Designing a nanobody against a Providencia phage tail assembly chaperone

Target, the phage tail assembly chaperone from Providencia: MAKVKKSNLRDLALSASQSFRTKKVIVPEWGDLEVTVREPSIQARIQCSEFMREKEGEELTSTQKALRNIEGDAVIFINILLDEDGSHVFTEEDLPALLETYGPVHARLLSEAFALTISVLDAEKK

Starting nanobody, numbered sequentially and not by an antibody scheme: QVQLQESGGGLVQAGGSLRLSCAASGNISIIYMLGWYRQAPGKEREFVAAIFAMGITKYADSVKGRFTISRDNAKNTVYLQMNSLKPEDTAVYYCASLLLGYWGQGTQVTVSS

Predicted complex (target, then binder):
């Protein structure tokens, strides 16, 4: 009883499925495929921020800033897109292929993932 | 050091308009996924609007159709255009990076009836 209770608490606290909210989304553009999006982890957000950070002495045009933003989006997208068993669909090795096709559908899914955090904050205020 | 600085608040009559700005210095990721929040006296802070990649936006129901969020990457600035203002819109408005959770200092908006 006590050992099982300690193990259960540790397992729950370390479980990604218990730590992150998820949402199922139908993607008509992908043949009505149902995917799961997850709120981004803190680690993924930090990775995105470091990837997008302007370095000392660096000056970027508006186009370069936009491209860097899309690259950061794709990094987070890898973190938030799950298959039906809760496993990530992509890895970082897929980033070049994702960047070639990254578009409005990916951006929509990413916004749904971030909205999971926004929705919780609104509920807490009510 | 990275800062978010709100501006554009003030006193306006009901039915009027204001445009808030949130300017970021430094890391462009600060404004990339930016949200506006507001806090009225005696109330909890509440979500107002957010902007994401490719112009995707989300709004609280209470402001849909009246407020518009937009971004100018060249200026590292996000805007909140507030039209048809109501006395219940009176609050301190804060911008925040949704990516890393940095907050601005806030700007007061007061809507008189």

All structures and outcomes here are computed, not measured, and real binding may differ.

The first variant, N27->Y + I56->E, is expected to weaken binding. Originally, N27 in the binder's CDR1 loop touches target R53, and I56 in CDR2 rests against target A107, R108 and S111. The variant has no reliable placement on the target, so the cause is uncertain. Either the bulky ring or the new charge could be responsible.

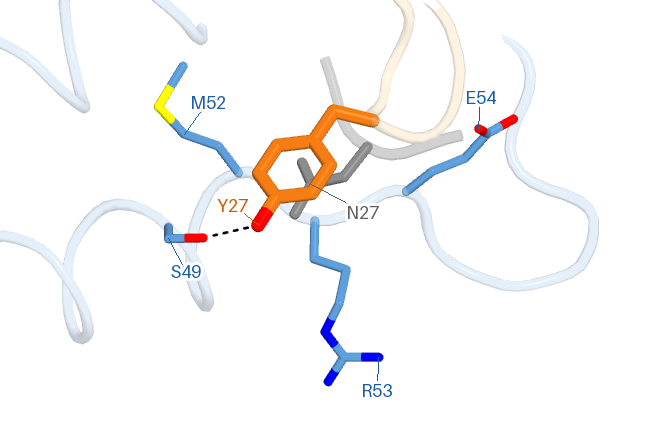
N27->Y near target S49, M52, R53 and E54, with the old side chain gray, the new one orange and the target blue. Here and below, any dashes link polar atoms that lie close in one sampled model; the text follows the consensus of the predictions, so the two can differ.

With N27->S + I28->V, the binder's predicted hold is essentially unchanged. Serine only grazes target R53, and the shorter valine loses isoleucine's contacts with target E54 and K65. New hydrogen bonds to target D73 and R45 may compensate. The starting design stays.

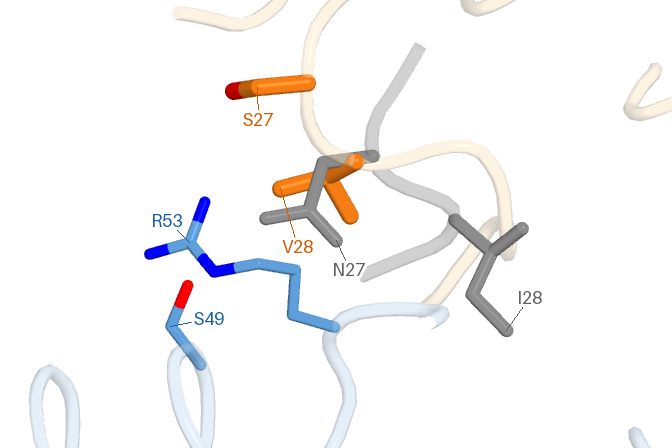
N27->S + I28->V near target S49 and R53, with the old binder overlaid on the new pose.

Compared with the starting design, the binder carrying M54->N + L100->N shows a large loss of predicted affinity. M54 in CDR2 normally lies against target Y102, G103, P104 and A107, while L100 in CDR3 touches target S49. Both nonpolar side chains become polar amides, which may cover these surfaces poorly, though no dependable pose emerges to show it.

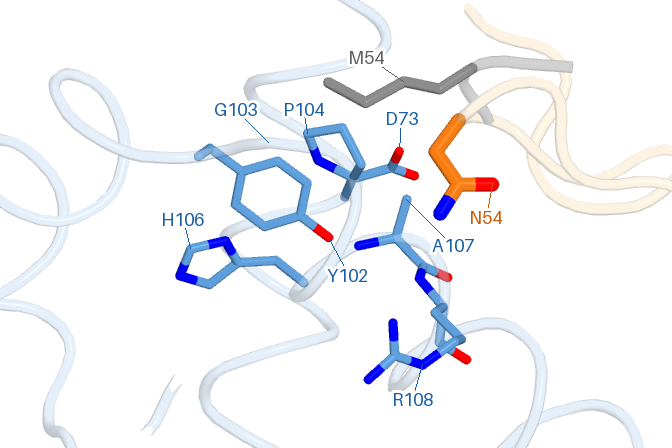
M54->N overlaid on the earlier pose, near target Y102, G103, P104 and A107.

For Y32->R + L99->K, the takeaway is that predicted binding deteriorates. Y32 in CDR1 had hydrogen-bonded to target D73 and touched M52 and N69, while L99 in CDR3 lay against target R45, C48 and S49. Lysine might be repelled by that target arginine, but the pose is uncertain and neither swap can be singled out.

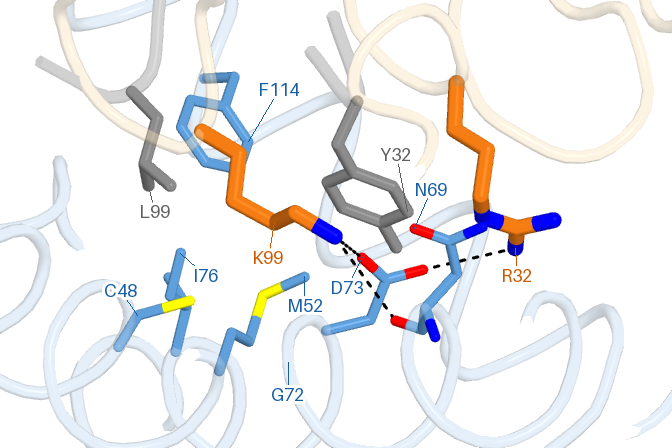
Y32->R + L99->K near target C48, M52, N69 and D73.

The Y32->Q + M33->F variant may well bind more tightly than the starting design, by the prediction. Glutamine keeps a hydrogen bond to target D73 and adds one to N69. Next to it in CDR1, phenylalanine retains methionine's contacts with target L110 and F114 and also reaches I76. The pair seems to suit a polar spot beside a hydrophobic patch, and it becomes the best design so far.

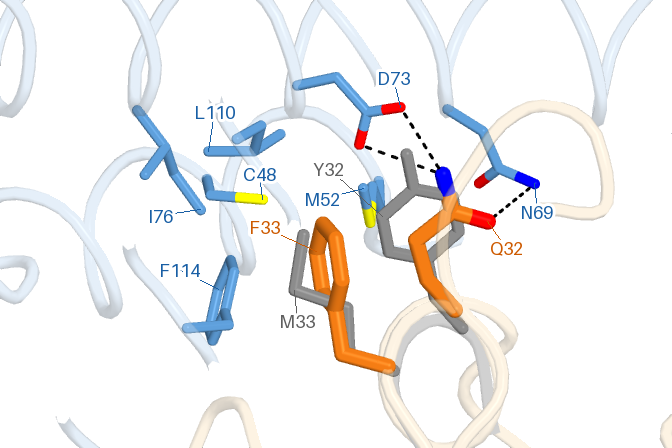
Y32->Q + M33->F near target N69, D73, I76, L110 and F114.

G26->I + K58->R is expected to weaken binding greatly. G26 in CDR1 has no lasting contact with the target, whereas K58 in CDR2 forms a salt bridge with target E112 and touches S111 and A115. Arginine keeps the charge but changes its shape, and replacing glycine can strain a loop. With no trustworthy pose, both explanations remain open.

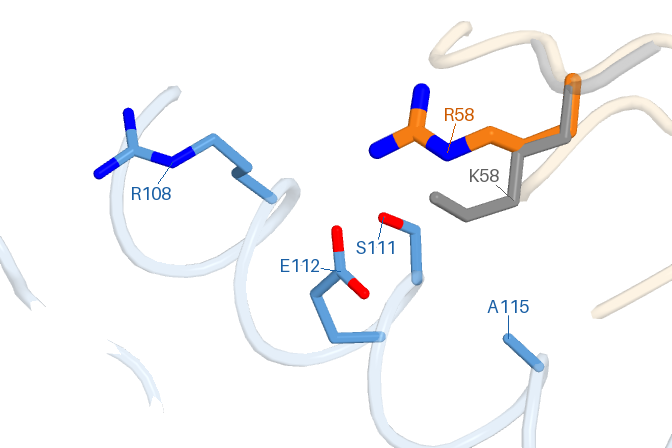
K58->R overlaid on the earlier pose, near target S111, E112 and A115.

With S29->L + L99->S, the predicted hold loosens sharply, and the binder's position becomes uncertain. Leucine may crowd the place where the small S29 of CDR1 meets target M52. Serine at 99, in turn, offers little to cover target R45, C48 and S49.

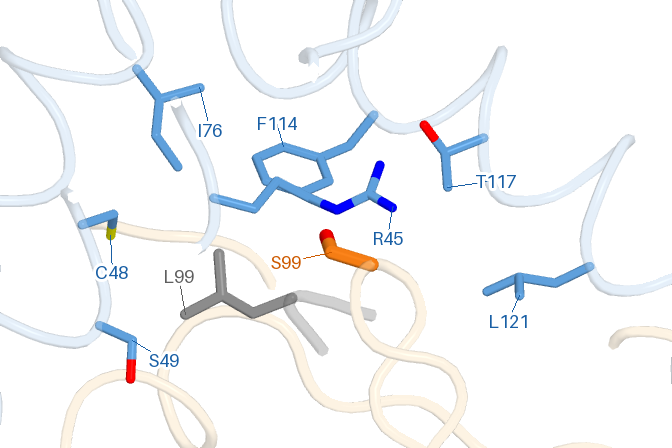
L99->S overlaid on the earlier pose, near target R45, C48 and S49.

Compared with the best design so far, the binder carrying N27->L + L100->N shows no real change in predicted affinity and is not kept. L27 adds target M52 to its contact with R53, while N100 gives up target R45 and I46 and only brushes S49. Since asparagine is tolerated at 100 here, M54->N becomes the likelier cause of the earlier loss.

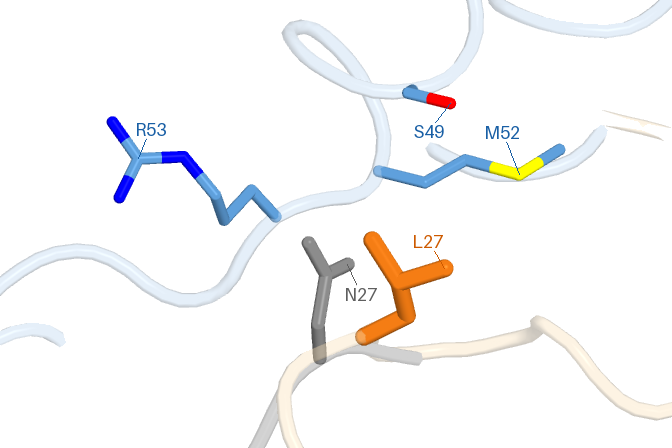
N27->L near target S49, M52 and R53.

For I28->P + S29->A, the takeaway is that predicted binding improves. Proline stays against target M52 and E54 but loses K65, and alanine touches target S49 as well as M52. In CDR3, L98 gains a backbone hydrogen bond to target R45, and L99 reaches target F114. Proline may stiffen CDR1 while alanine lets it sit close. Both swaps are carried forward.

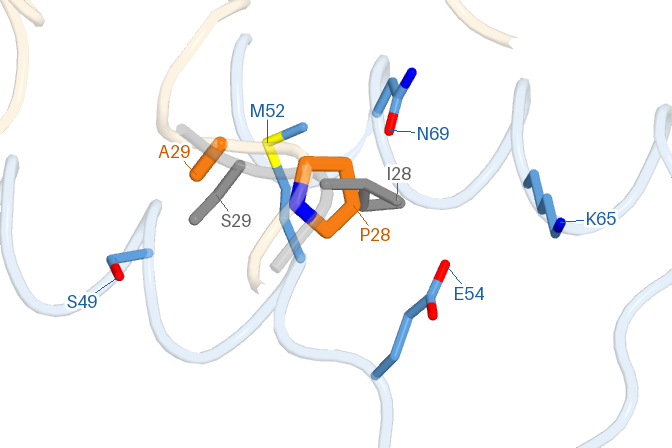
I28->P + S29->A near target S49, M52, E54 and K65.

The I31->F + F33->P variant is predicted to bind about as tightly as the best design so far, which stays. Position 31 in CDR1 makes no sustained contact with either side chain. Proline at 33 keeps target F114 but loses I76 and L110. The contacts do not explain why this costs so little.

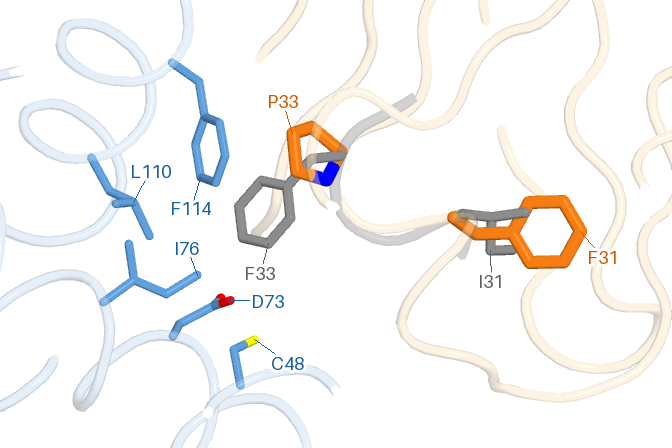
I31->F + F33->P near target I76, L110 and F114.

A29->S + G101->P is expected to leave binding much as it is, and is set aside. Serine gains a hydrogen bond to the backbone of target M52, but the binder's N27 loses one to the backbone of target S49, perhaps an even trade. Position 101 in CDR3 has no regular contact before or after.

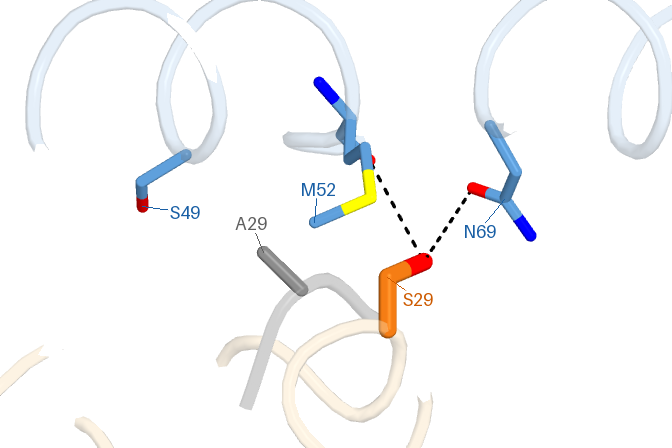
A29->S near target S49, M52 and N69.

With F52->S + L98->E, the predicted hold loosens drastically, leaving no credible pose. F52 in CDR2 had covered target S111 and F114, and L98 had touched target I118 besides its backbone bond to R45. Removing a ring and adding a charge beside this largely hydrophobic surface could each be costly.

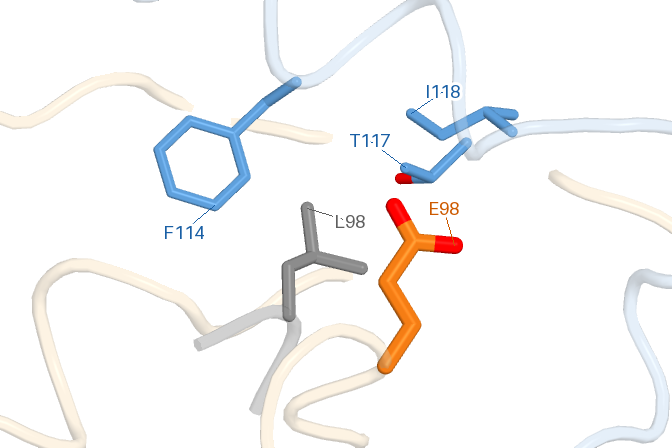
L98->E overlaid on the earlier pose, near target F114, T117 and I118.

Compared with the best design so far, the binder carrying Q32->R + A53->S shows a gain in predicted affinity, and both swaps are kept. Arginine replaces the hydrogen bond to target D73 with a salt bridge and lies along target M52 and N69. Serine in CDR2, like alanine, only skims target D73 and A107, and now L110 too. The charge pair is the likelier source of the gain, which also casts suspicion on L99->K in the earlier arginine variant.

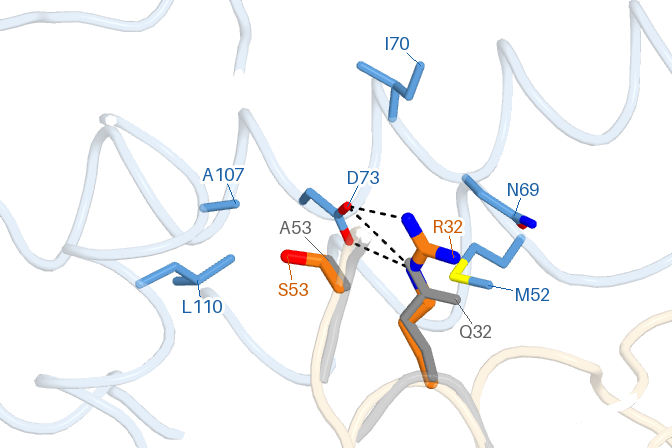
Q32->R + A53->S near target M52, N69, D73 and A107.

For P28->L + L99->I, the takeaway is that predicted binding deteriorates. Leucine at 28 leaves target M52 and only grazes E54, and its binder neighbors N27 and A29 lose target R53 and S49, respectively. Isoleucine at 99 still touches target R45, C48 and F114, although the backbone hydrogen bond to R45 disappears. CDR1 may be seating less well.

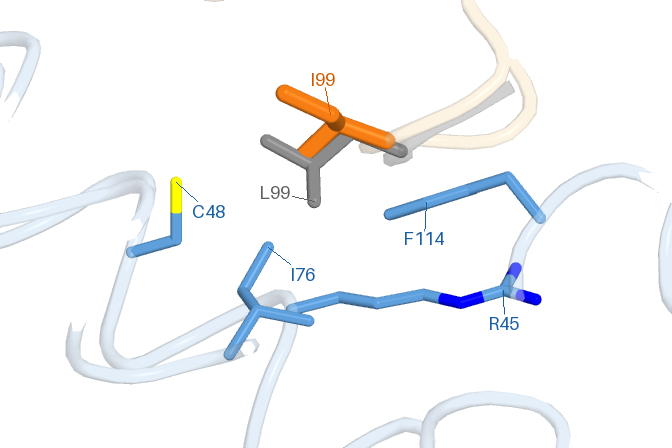
L99->I near target R45, C48, I76 and F114.

The M54->L + L99->I variant may well bind more tightly than the best design so far, by the prediction, and takes its place. Where methionine was touching target G103 and A107, the branched leucine also reaches I70, Y102 and P104. The binder's S53 gains a hydrogen bond to target D73, and I99 keeps target R45 and F114. Because the previous variant shares L99->I, the contrast suggests that leucine helps at 54, hurts at 28, or both.

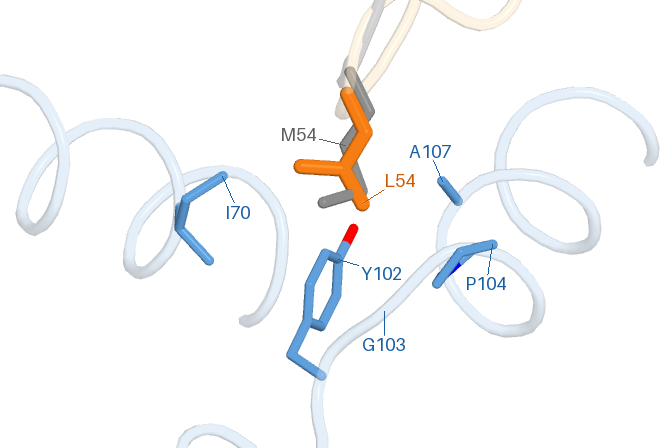
M54->L near target I70, Y102, G103, P104 and A107.

F33->Y + L98->P is expected to weaken binding severely, and no convincing pose remains. Tyrosine adds a hydroxyl where F33 fits against target D73, I76, L110 and F114. L98 had touched target F114 and hydrogen-bonded through its backbone to target R45, an arrangement that proline could distort. Either swap may account for the loss.

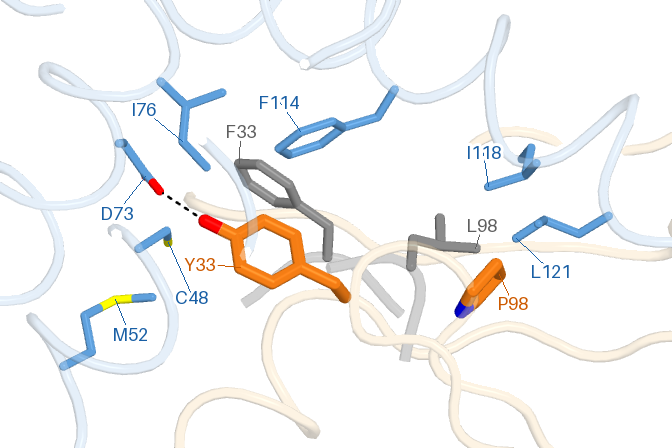
F33->Y + L98->P near target D73, I76, F114 and I118.

With F33->V + L100->V, the predicted hold is about the same, so neither swap is kept. V33 retains only target F114, and V100 makes just glancing contact with target S49. Small gains elsewhere, such as the binder's L98 reaching target T117, may offset this. Position 33 again appears to accept a smaller nonpolar side chain.

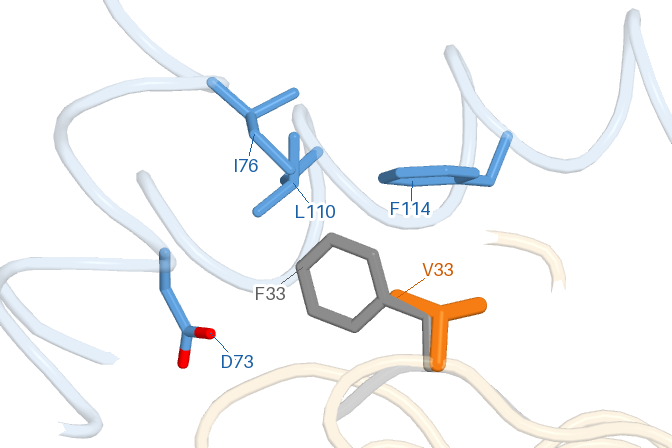
F33->V near target D73, I76, L110 and F114.

The best design overall carries I28->P + S29->A + Y32->R + M33->F + A53->S + M54->L + L99->I. It has a confidently modelled interface and is predicted to bind far better than the start.

Final nanobody: QVQLQESGGGLVQAGGSLRLSCAASGNPAIIRFLGWYRQAPGKEREFVAAIFSLGITKYADSVKGRFTISRDNAKNTVYLQMNSLKPEDTAVYYCASLILGYWGQGTQVTVSS

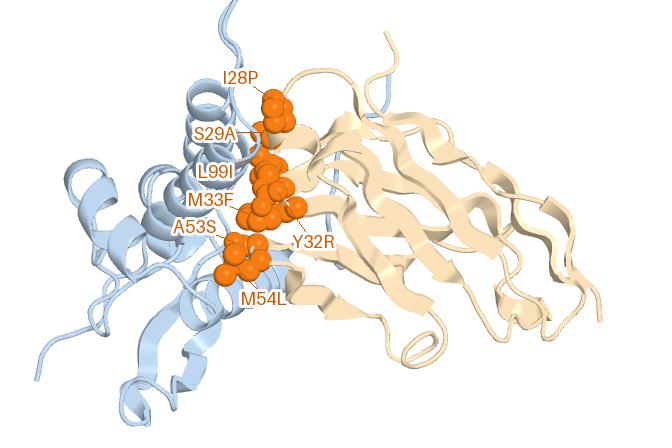
The final complex, with the target pale blue, the binder pale orange and the side chains that differ from the start as orange spheres.

For this target, the predictions favor a hydrophobic center with well-placed polar partners. Binder positions 33, 52, 98 and 99 gather around target F114 and appear to want nonpolar side chains: phenylalanine at 33, though smaller residues are tolerated, phenylalanine at 52, leucine at 98, and leucine or isoleucine at 99. Leucine at 54 covers target I70, Y102, G103, P104 and A107, while the framework's Y37, F47 and W103 extend the interface to target I118 and L121.

Among the polar contacts, the predictions favor arginine at 32 and serine at 53 facing target D73, lysine at 58 paired with target E112, and a backbone at 98 able to bond with target R45. Near target S49, M52 and E54, they favor proline at 28 followed by a small residue. Positions 27, 31, 100 and 101 seem more forgiving.

The main thing to avoid is a charged or small polar side chain at 52, 54, 56, 98 or 99. Proline at 98, tyrosine at 27 or 33, isoleucine at 26, leucine at 28 or 29 and arginine at 58 also appear in variants with weaker predicted binding. Since every swap was made in a pair, these cautions are inferences and not verdicts on single residues.